Designing a minibinder against a Penicillium DUF124 protein

The target is a DUF124 domain-containing protein from Penicillium, or possibly one domain of it. Its site consists mostly of strands, with some loops, and mixes hydrophobic, small polar and charged side chains.

Target sequence: MPQGTGTLTSDKGRVLGQFEVEGAQYIFVGNLTGFGQSFSIPNADVTYDAADQLHKESEGFEELPMEKDQIELRLKNGVAITGGFDMPFSDSEVKKGTIVGGGGKWLKL

Starting binder, 74 residues: DLELLFKEKVGGITAYAVKDEDDDVIWVIAQAKVGNRLFHAILEVPKDASEEEVKEILKEAMEKLKEKIEKALQ

The two are predicted to dock like this:
């Protein structure tokens, strides 16, 4: 699968990503539901079938269980953003049964 | 829809202003990687702000980020 690399952050549910994909810069702007704590992912990956899936129209996330040390944000069109937190959460910060959702959109710079 | 207004990189800090037409806001964003840490600052700017106001807020965001980095390294 083709893969881009970059960063991902969340602050009060506002998700922001910046990726290099096939020699171009892309920004992801979105929201996260189900989990409101801030995090940073200094080395995030985006995987896709074709770069035109990183489009300006909004796409929803598949609802997935939250993990303490990493996140997977899977857009319904098959694009996935993954990466490990720079400061993993404790068990008390990520409660059992936490499900995250939301969505977002892309801007090619 | 999103629109890039301008972008700046100074001393390892990357900053940009992005107009978000759907939410009627301008996002001013600054980021820097220091080791395995990613530092960021996000400021929300009214959609009717002038170019000069957005540039000043971008400068503020970069200064805010610099302070977060310095505090974390002490």
């Amino acid at each position: 699968m083709p893969q881009g690399t970059g960063t991902l952050t969340s602050d009060k549910g506002r998700v922001l990503g910046q990726f290099e994909v096939e020699g171009a810069q892309y920004i992801f702007v979105g929201n996260l539901t189900g989990f409101g704590q801030s995090f940073s992912i200094p080395n995030a990956d985006v995987t896709y079938d074709a770069a035109d899936q990183l489009h300006k129209e909004s796409e929803g996330f598949e609802e997935l269980p939250m993990e303490k040390d990493q996140i997977e944000l899977r857009l319904k069109n098959g694009v996935a953003i993954t990466g490990g937190f720079d400061m993993p959460f404790s068990d008390s910060e990520v409660k059992k049964g936490t499900i995250v959702g939301g969505g977002g959109k892309w801007l090619k710079l | 829809d999103l629109e890039l207004l301008f972008k700046e990189k100074v001393g390892g800090i990357t900053a940009y202003a992005v107009k978000d037409e759907d939410d009627d806001v301008i996002w001013v964003i600054a980021q820097a990687k220091v080791g395995n840490r990613l530092f960021h600052a996000i400021l929300e700017v009214p959609k009717d702000a002038s170019e000069e106001e957005v540039k000043e807020i971008l400068k503020e965001a970069m200064e805010k980020l610099k302070e977060k980095i310095e505090k974390a390294l002490q």

All structures and binding outcomes here are computer predictions, not measurements. Each step mutates the parent sequence, meaning the best binder so far, and is judged against it. Mutations always refer to the binder.

Problem. Describe the predicted binding consequence of D20E with N36L.

Solution. Decline. In strand 2, the longer E20 keeps the salt bridge to target K105, but binder D22 loses its own bridge to that lysine. Loop residue 36 only grazes the target before and after. Disturbed charge pairing may be responsible, though neither mutation is tested alone. The parent stays.

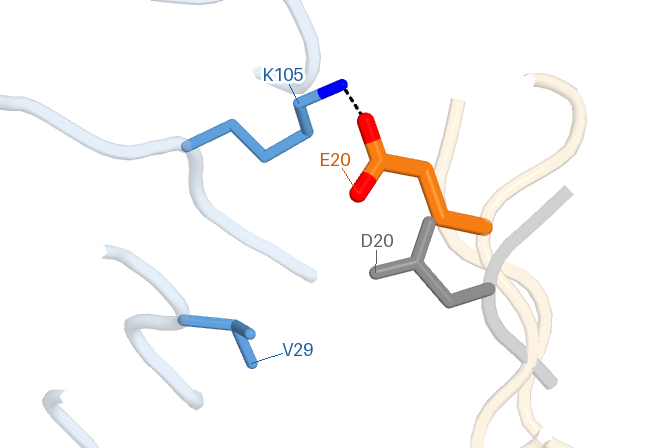
D20E near target V29 and K105, with the old side chain gray, the new one orange and target residues blue. The close-ups each come from a single predicted structure, whose polar contacts are dashed; the text follows the consensus of the predictions, so the two can differ.

Problem. How does I29H alter the modelled interaction with the target?

Solution. It is greatly enhanced. In strand 3, I29 lies against target L16. Histidine keeps that contact and adds a hydrogen bond to target T9, while binder H40 gains one to the backbone of target S10. A ring with polar nitrogens plausibly suits this border between leucine and threonine. I29H enters the parent sequence.

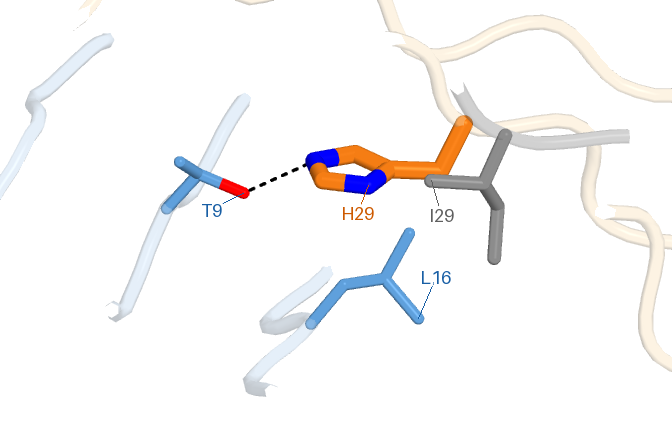
I29H with target T9 and L16.

Problem. Might the K7L, W27L variant be expected to bind more poorly?

Solution. No; it should bind better. Position 7, in strand 1, is at the fringe with either residue. In strand 3, L27 rests against target R14 as tryptophan did. Binder V18 now reaches target V29, and H29 trades its hydrogen bond for packing against target T9. A smaller residue at 27 may let the sheets settle together, but this step cannot divide the credit. Both mutations carry forward.

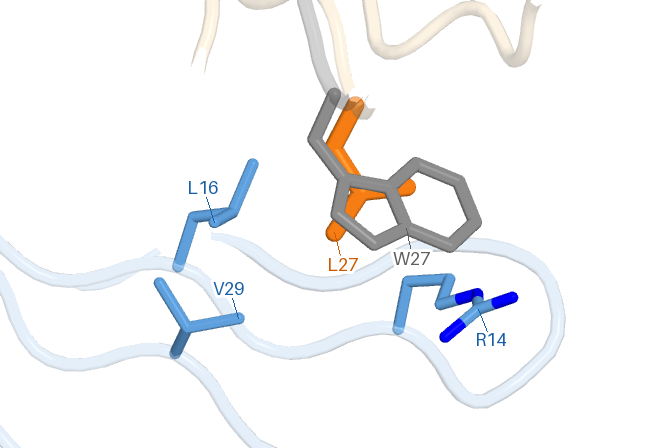
W27L with target R14, L16 and V29.

Problem. What, is the predicted effect of H40F on binding?

Solution. None. In strand 4, H40 touches target T9 and hydrogen-bonds to target S38 and the F39 backbone. Phenylalanine gives up those bonds but spreads over target T9, S10, D11, F39 and S40. Broader packing seems to offset the lost polar contacts. The parent keeps H40.

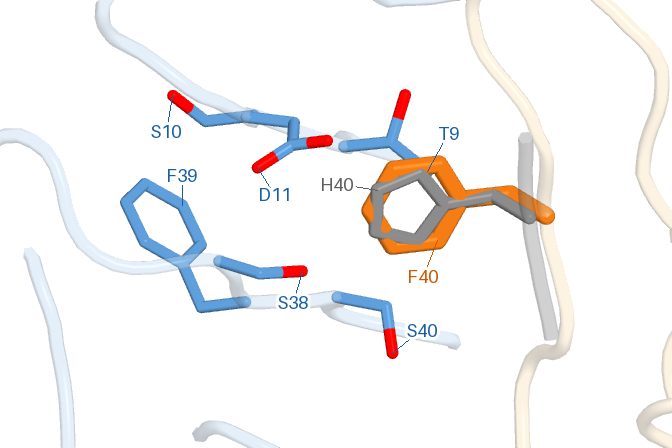
H40F with target T9, S10, D11, S38, F39 and S40.

Problem. What does L2I do to the computed interaction?

Solution. It leaves it essentially unaltered. Isoleucine in strand 1 retains leucine's contacts with target V29, K105 and L107, losing only W106. Either hydrophobic shape apparently serves this patch, and L2 stays.

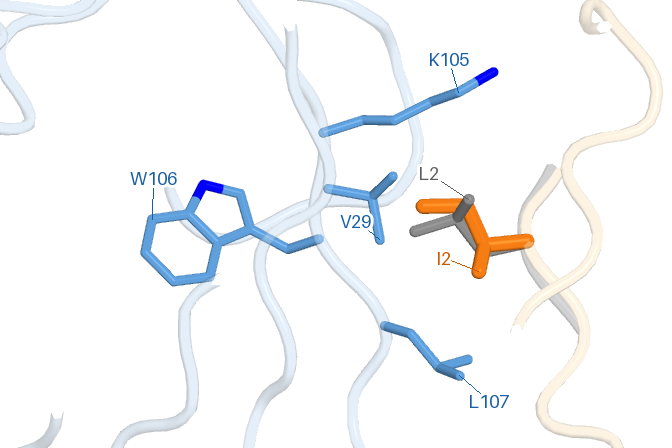
L2I with target V29, K105, W106 and L107.

Problem. Might H40L with L58V be expected to weaken binding?

Solution. Yes, much poorer binding is expected. L40 still touches target T9, but has neither histidine's hydrogen bonds nor phenylalanine's broad coverage. Position 58, in the helix, makes no lasting target contact as either residue. H40L is the likelier cause, although L58V could affect the fold. Neither is kept.

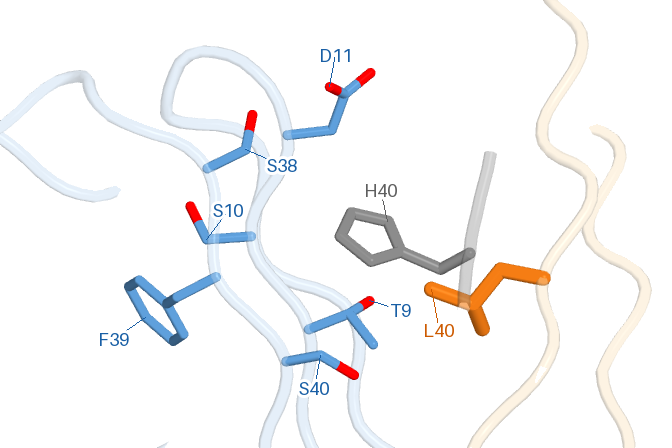
H40L with target T9, S10, D11, S38, F39 and S40.

Problem. Describe or two the predicted consequence of E3K with H40L.

Solution. Steep decline. Position 3, in strand 1, only brushes target L107 with either charge. L40 again lacks the bonds to target S38 and F39, and binder L2, V18 and H29 lose the same contacts as in the previous step. Two similar results with different partners implicate H40L, suggesting that this spot favors a flat ring. The parent is unchanged.

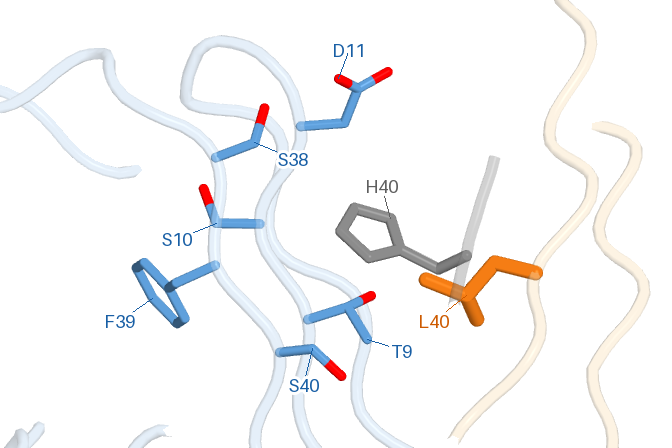
H40L beside target T9 to D11 and S38 to S40.

Problem. How does Y16V change the modelled interaction?

Solution. It stays about the same. In strand 2, tyrosine leans on target I27, whereas valine meets target L16. One hydrophobic contact replaces another, so the large ring appears dispensable. The mutation is not adopted.

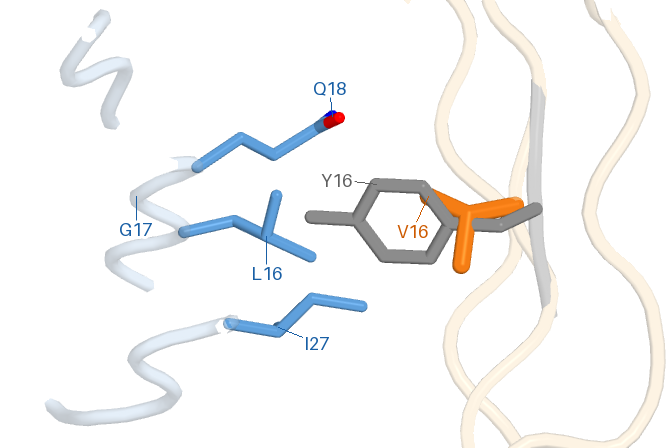
Y16V with target L16, G17, Q18 and I27.

Problem. Might L2I with L27W be expected to bind more poorly?

Solution. Yes, poorer binding is expected. I2 again gives up target W106. W27 still meets target R14, but binder E44 loses its salt bridge to that arginine and V18 leaves target V29. Since L2I alone is neutral, the bulky tryptophan is the probable cause. Both leucines remain.

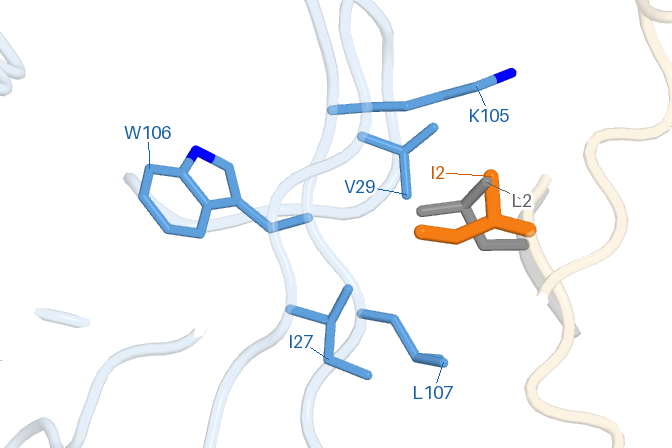
L2I with target I27, V29, K105, W106 and L107.

Problem. In brief, what is the predicted binding consequence of L27W with H29G?

Solution. Sharp decline. W27 maintains contact with target R14, but glycine has no side chain to replace histidine against target T9 and L16. Glycine also tends to destabilize strands. The drop exceeds that of the previous step, which also includes L27W, so emptying position 29 probably adds to the cost. The parent stands.

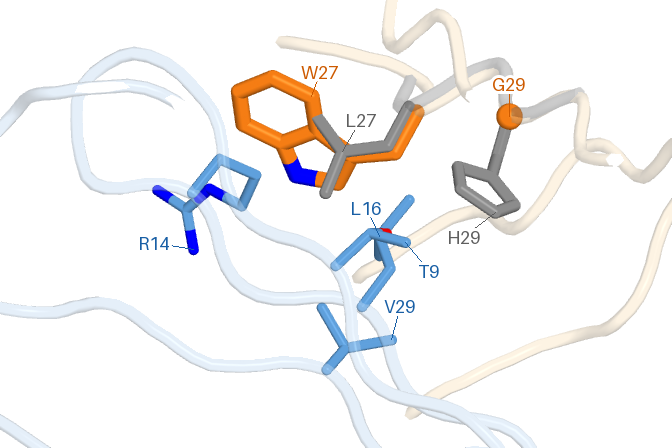
L27W and H29G with target T9, R14, L16 and V29.

Problem. How do Y16S and I42M together alter the computed interaction?

Solution. It is enhanced. S16 leaves target I27 and just skims target Q18. In strand 4, residue 42 shifts from target S10 and L16 to R14, whose long side chain may suit flexible methionine. Binder V18 takes over target I27, L27 reaches target V29, and H29 regains its hydrogen bond to target T9. Neither mutation is isolated, and both join the parent sequence.

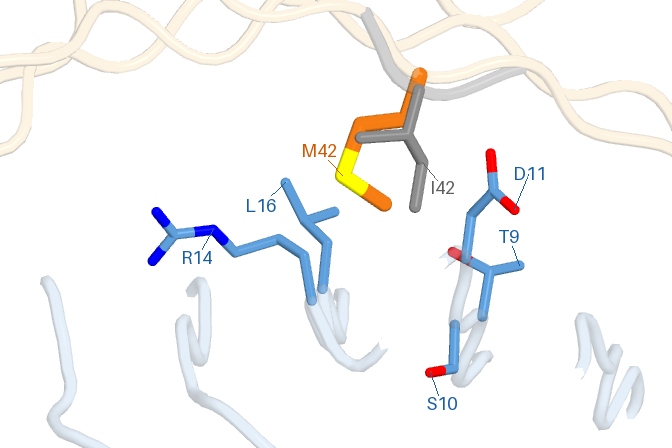
I42M with target T9, S10, D11, R14 and L16.

Problem. Might the H29I, H40F variant be expected to bind less well?

Solution. No; binding should be similar. I29 holds target L16 but loses the bond to T9, while F40 exchanges hydrogen bonds for packing across target T9, S10 and D11. Given the earlier large gain from I29H, the contacts do not readily explain this. Histidine's advantage at 29 may depend on its neighbors. The parent retains both histidines.

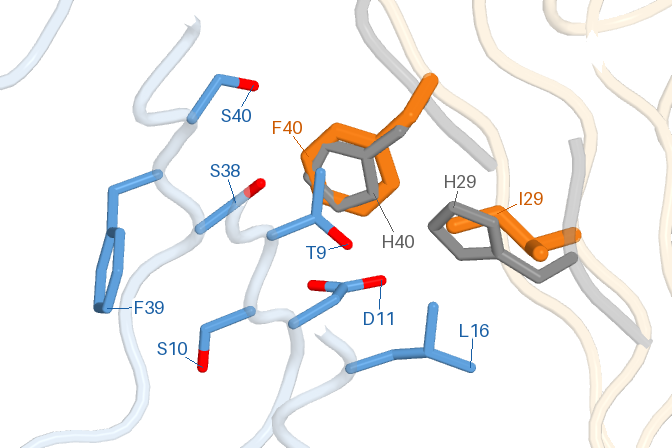
H29I and H40F with target T9, S10, D11, L16, S38, F39 and S40.

Problem. Sum up the predicted effect of L38V with M42Y.

Solution. Decline. In strand 4, valine preserves the backbone hydrogen bonds to target S40 and D86 and the contact with P42, but loses leucine's packing against target T7, T9 and S40. Binder R37 also loses its salt bridge to target D86. Y42 adds contacts with target D11 and L16 and a hydrogen bond to R14, so the shortened residue 38 is the likelier liability. Neither mutation is retained.

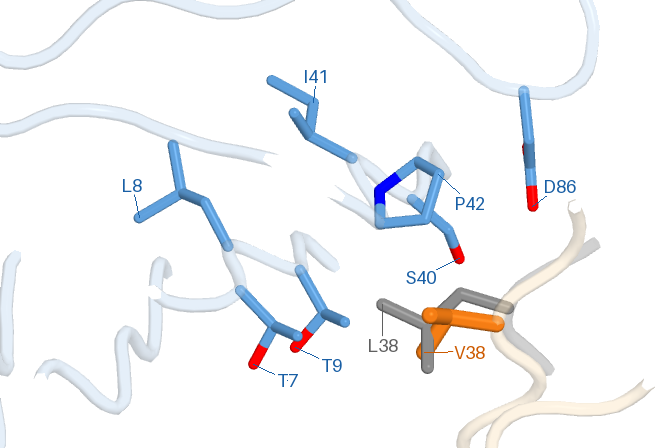
L38V with target T7, L8, T9, S40, I41, P42 and D86.

Problem. How does V25I affect the modelled interaction?

Solution. It leaves it much as it was. Both residues in strand 3 sit at the edge of target R14, so the extra carbon presumably finds little to hold. V25 stays.

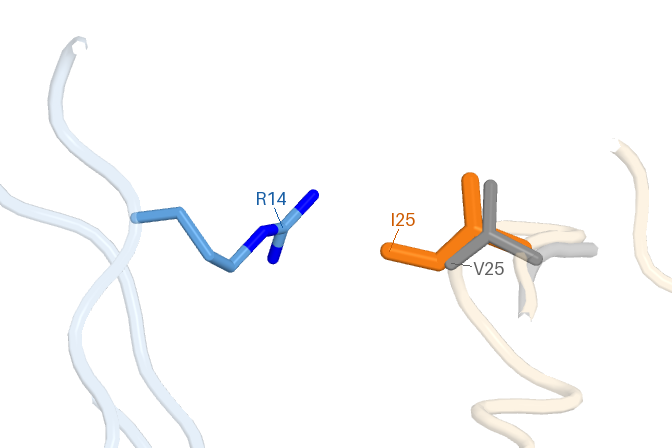
V25I with target R14.

Problem. Might L38T be expected to bind the target more poorly?

Solution. Yes, weaker binding is predicted. Threonine keeps the backbone bonds and touches target S40 and P42, but, like valine, misses target T7 and T9. The salt bridge from binder R37 to target D86 again disappears. This single mutation supports the inference that leucine's reach matters. L38 remains.

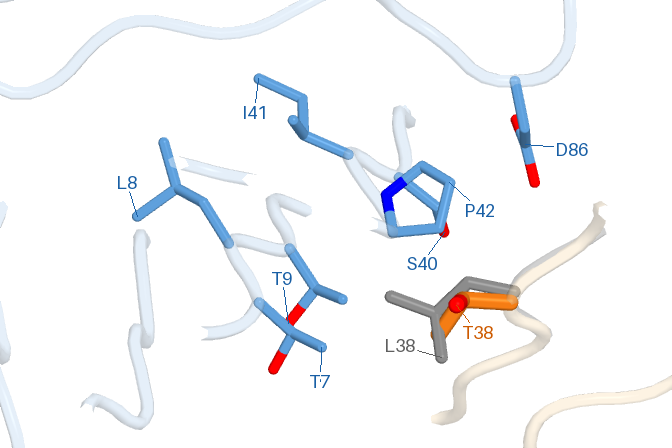
L38T with target T7, L8, T9, S40, I41, P42 and D86.

Problem. Give the predicted binding consequence of E3Y with D22E.

Solution. None. Y3 is as marginal to target L107 as glutamate is, and E22 preserves the salt bridge to target K105. The loop at 22 seems to accommodate either acid. The parent does not change.

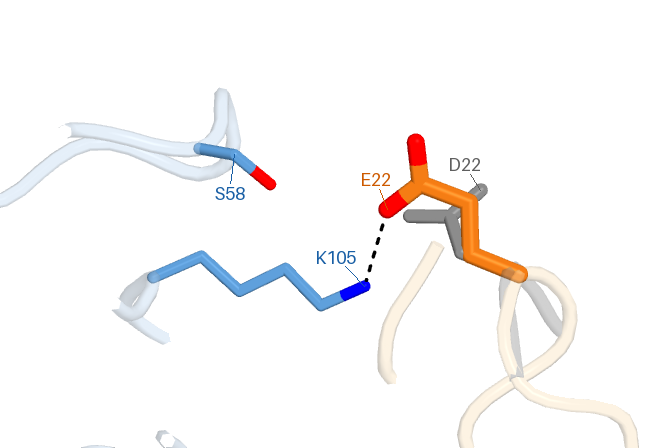
D22E with target S58 and K105.

Problem. What does D1Y do to the computed interaction?

Solution. It makes no clear difference. The terminal aspartate hardly meets target K56 and K105, while tyrosine lies against K56. A contact at a mobile chain end probably contributes little. D1 stays.

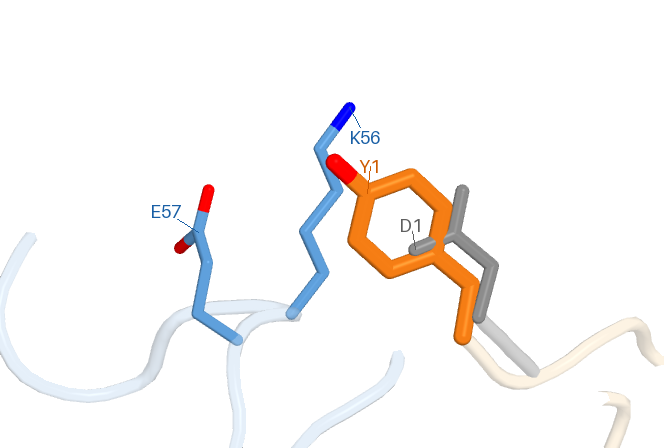
D1Y with target K56 and E57.

The best design carries K7L, Y16S, W27L, I29H and I42M. It is predicted to bind far better than the starting binder, and its interface is modelled with confidence.

Final binder: DLELLFLEKVGGITASAVKDEDDDVILVHAQAKVGNRLFHAMLEVPKDASEEEVKEILKEAMEKLKEKIEKALQ

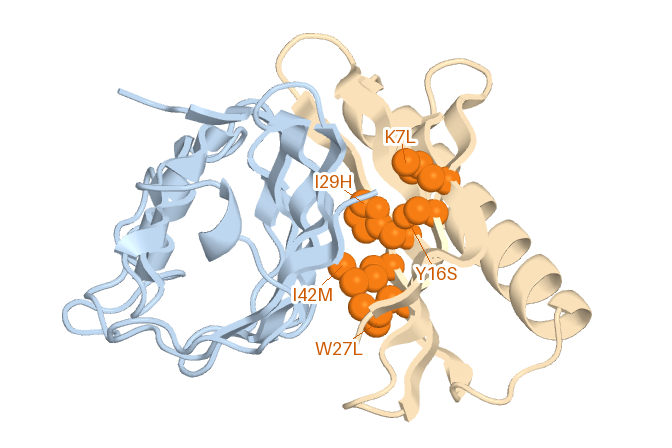
The final complex, with the target pale blue, the binder pale orange and side chains that differ from the start as orange spheres.

The predictions favor a binder whose strands 3 and 4 cover the area around target T9. Binder position 38 wants leucine's reach to target T7 and T9, alongside backbone bonds to target S40 and D86. Position 40 wants a ring, either histidine or phenylalanine. Position 29 needs a side chain against target L16, with histidine favored, though isoleucine serves in a later parent together with F40. Leucine suits position 27, and methionine at 42 is favored in combination with serine at 16.

Around this center, the modelled interface uses leucine or isoleucine at binder position 2, acids at 20 and 22 for target K105, acids at 23 and 44 for target R14, and arginine at 37 for target D86. The predictions argue against short branched residues at 38, leucine at 40, glycine at 29 and tryptophan at 27, the last three inferred from paired mutations. They also disfavor D20E combined with N36L, and show no gain from the mutations tried at fringe positions 1, 3 and 25.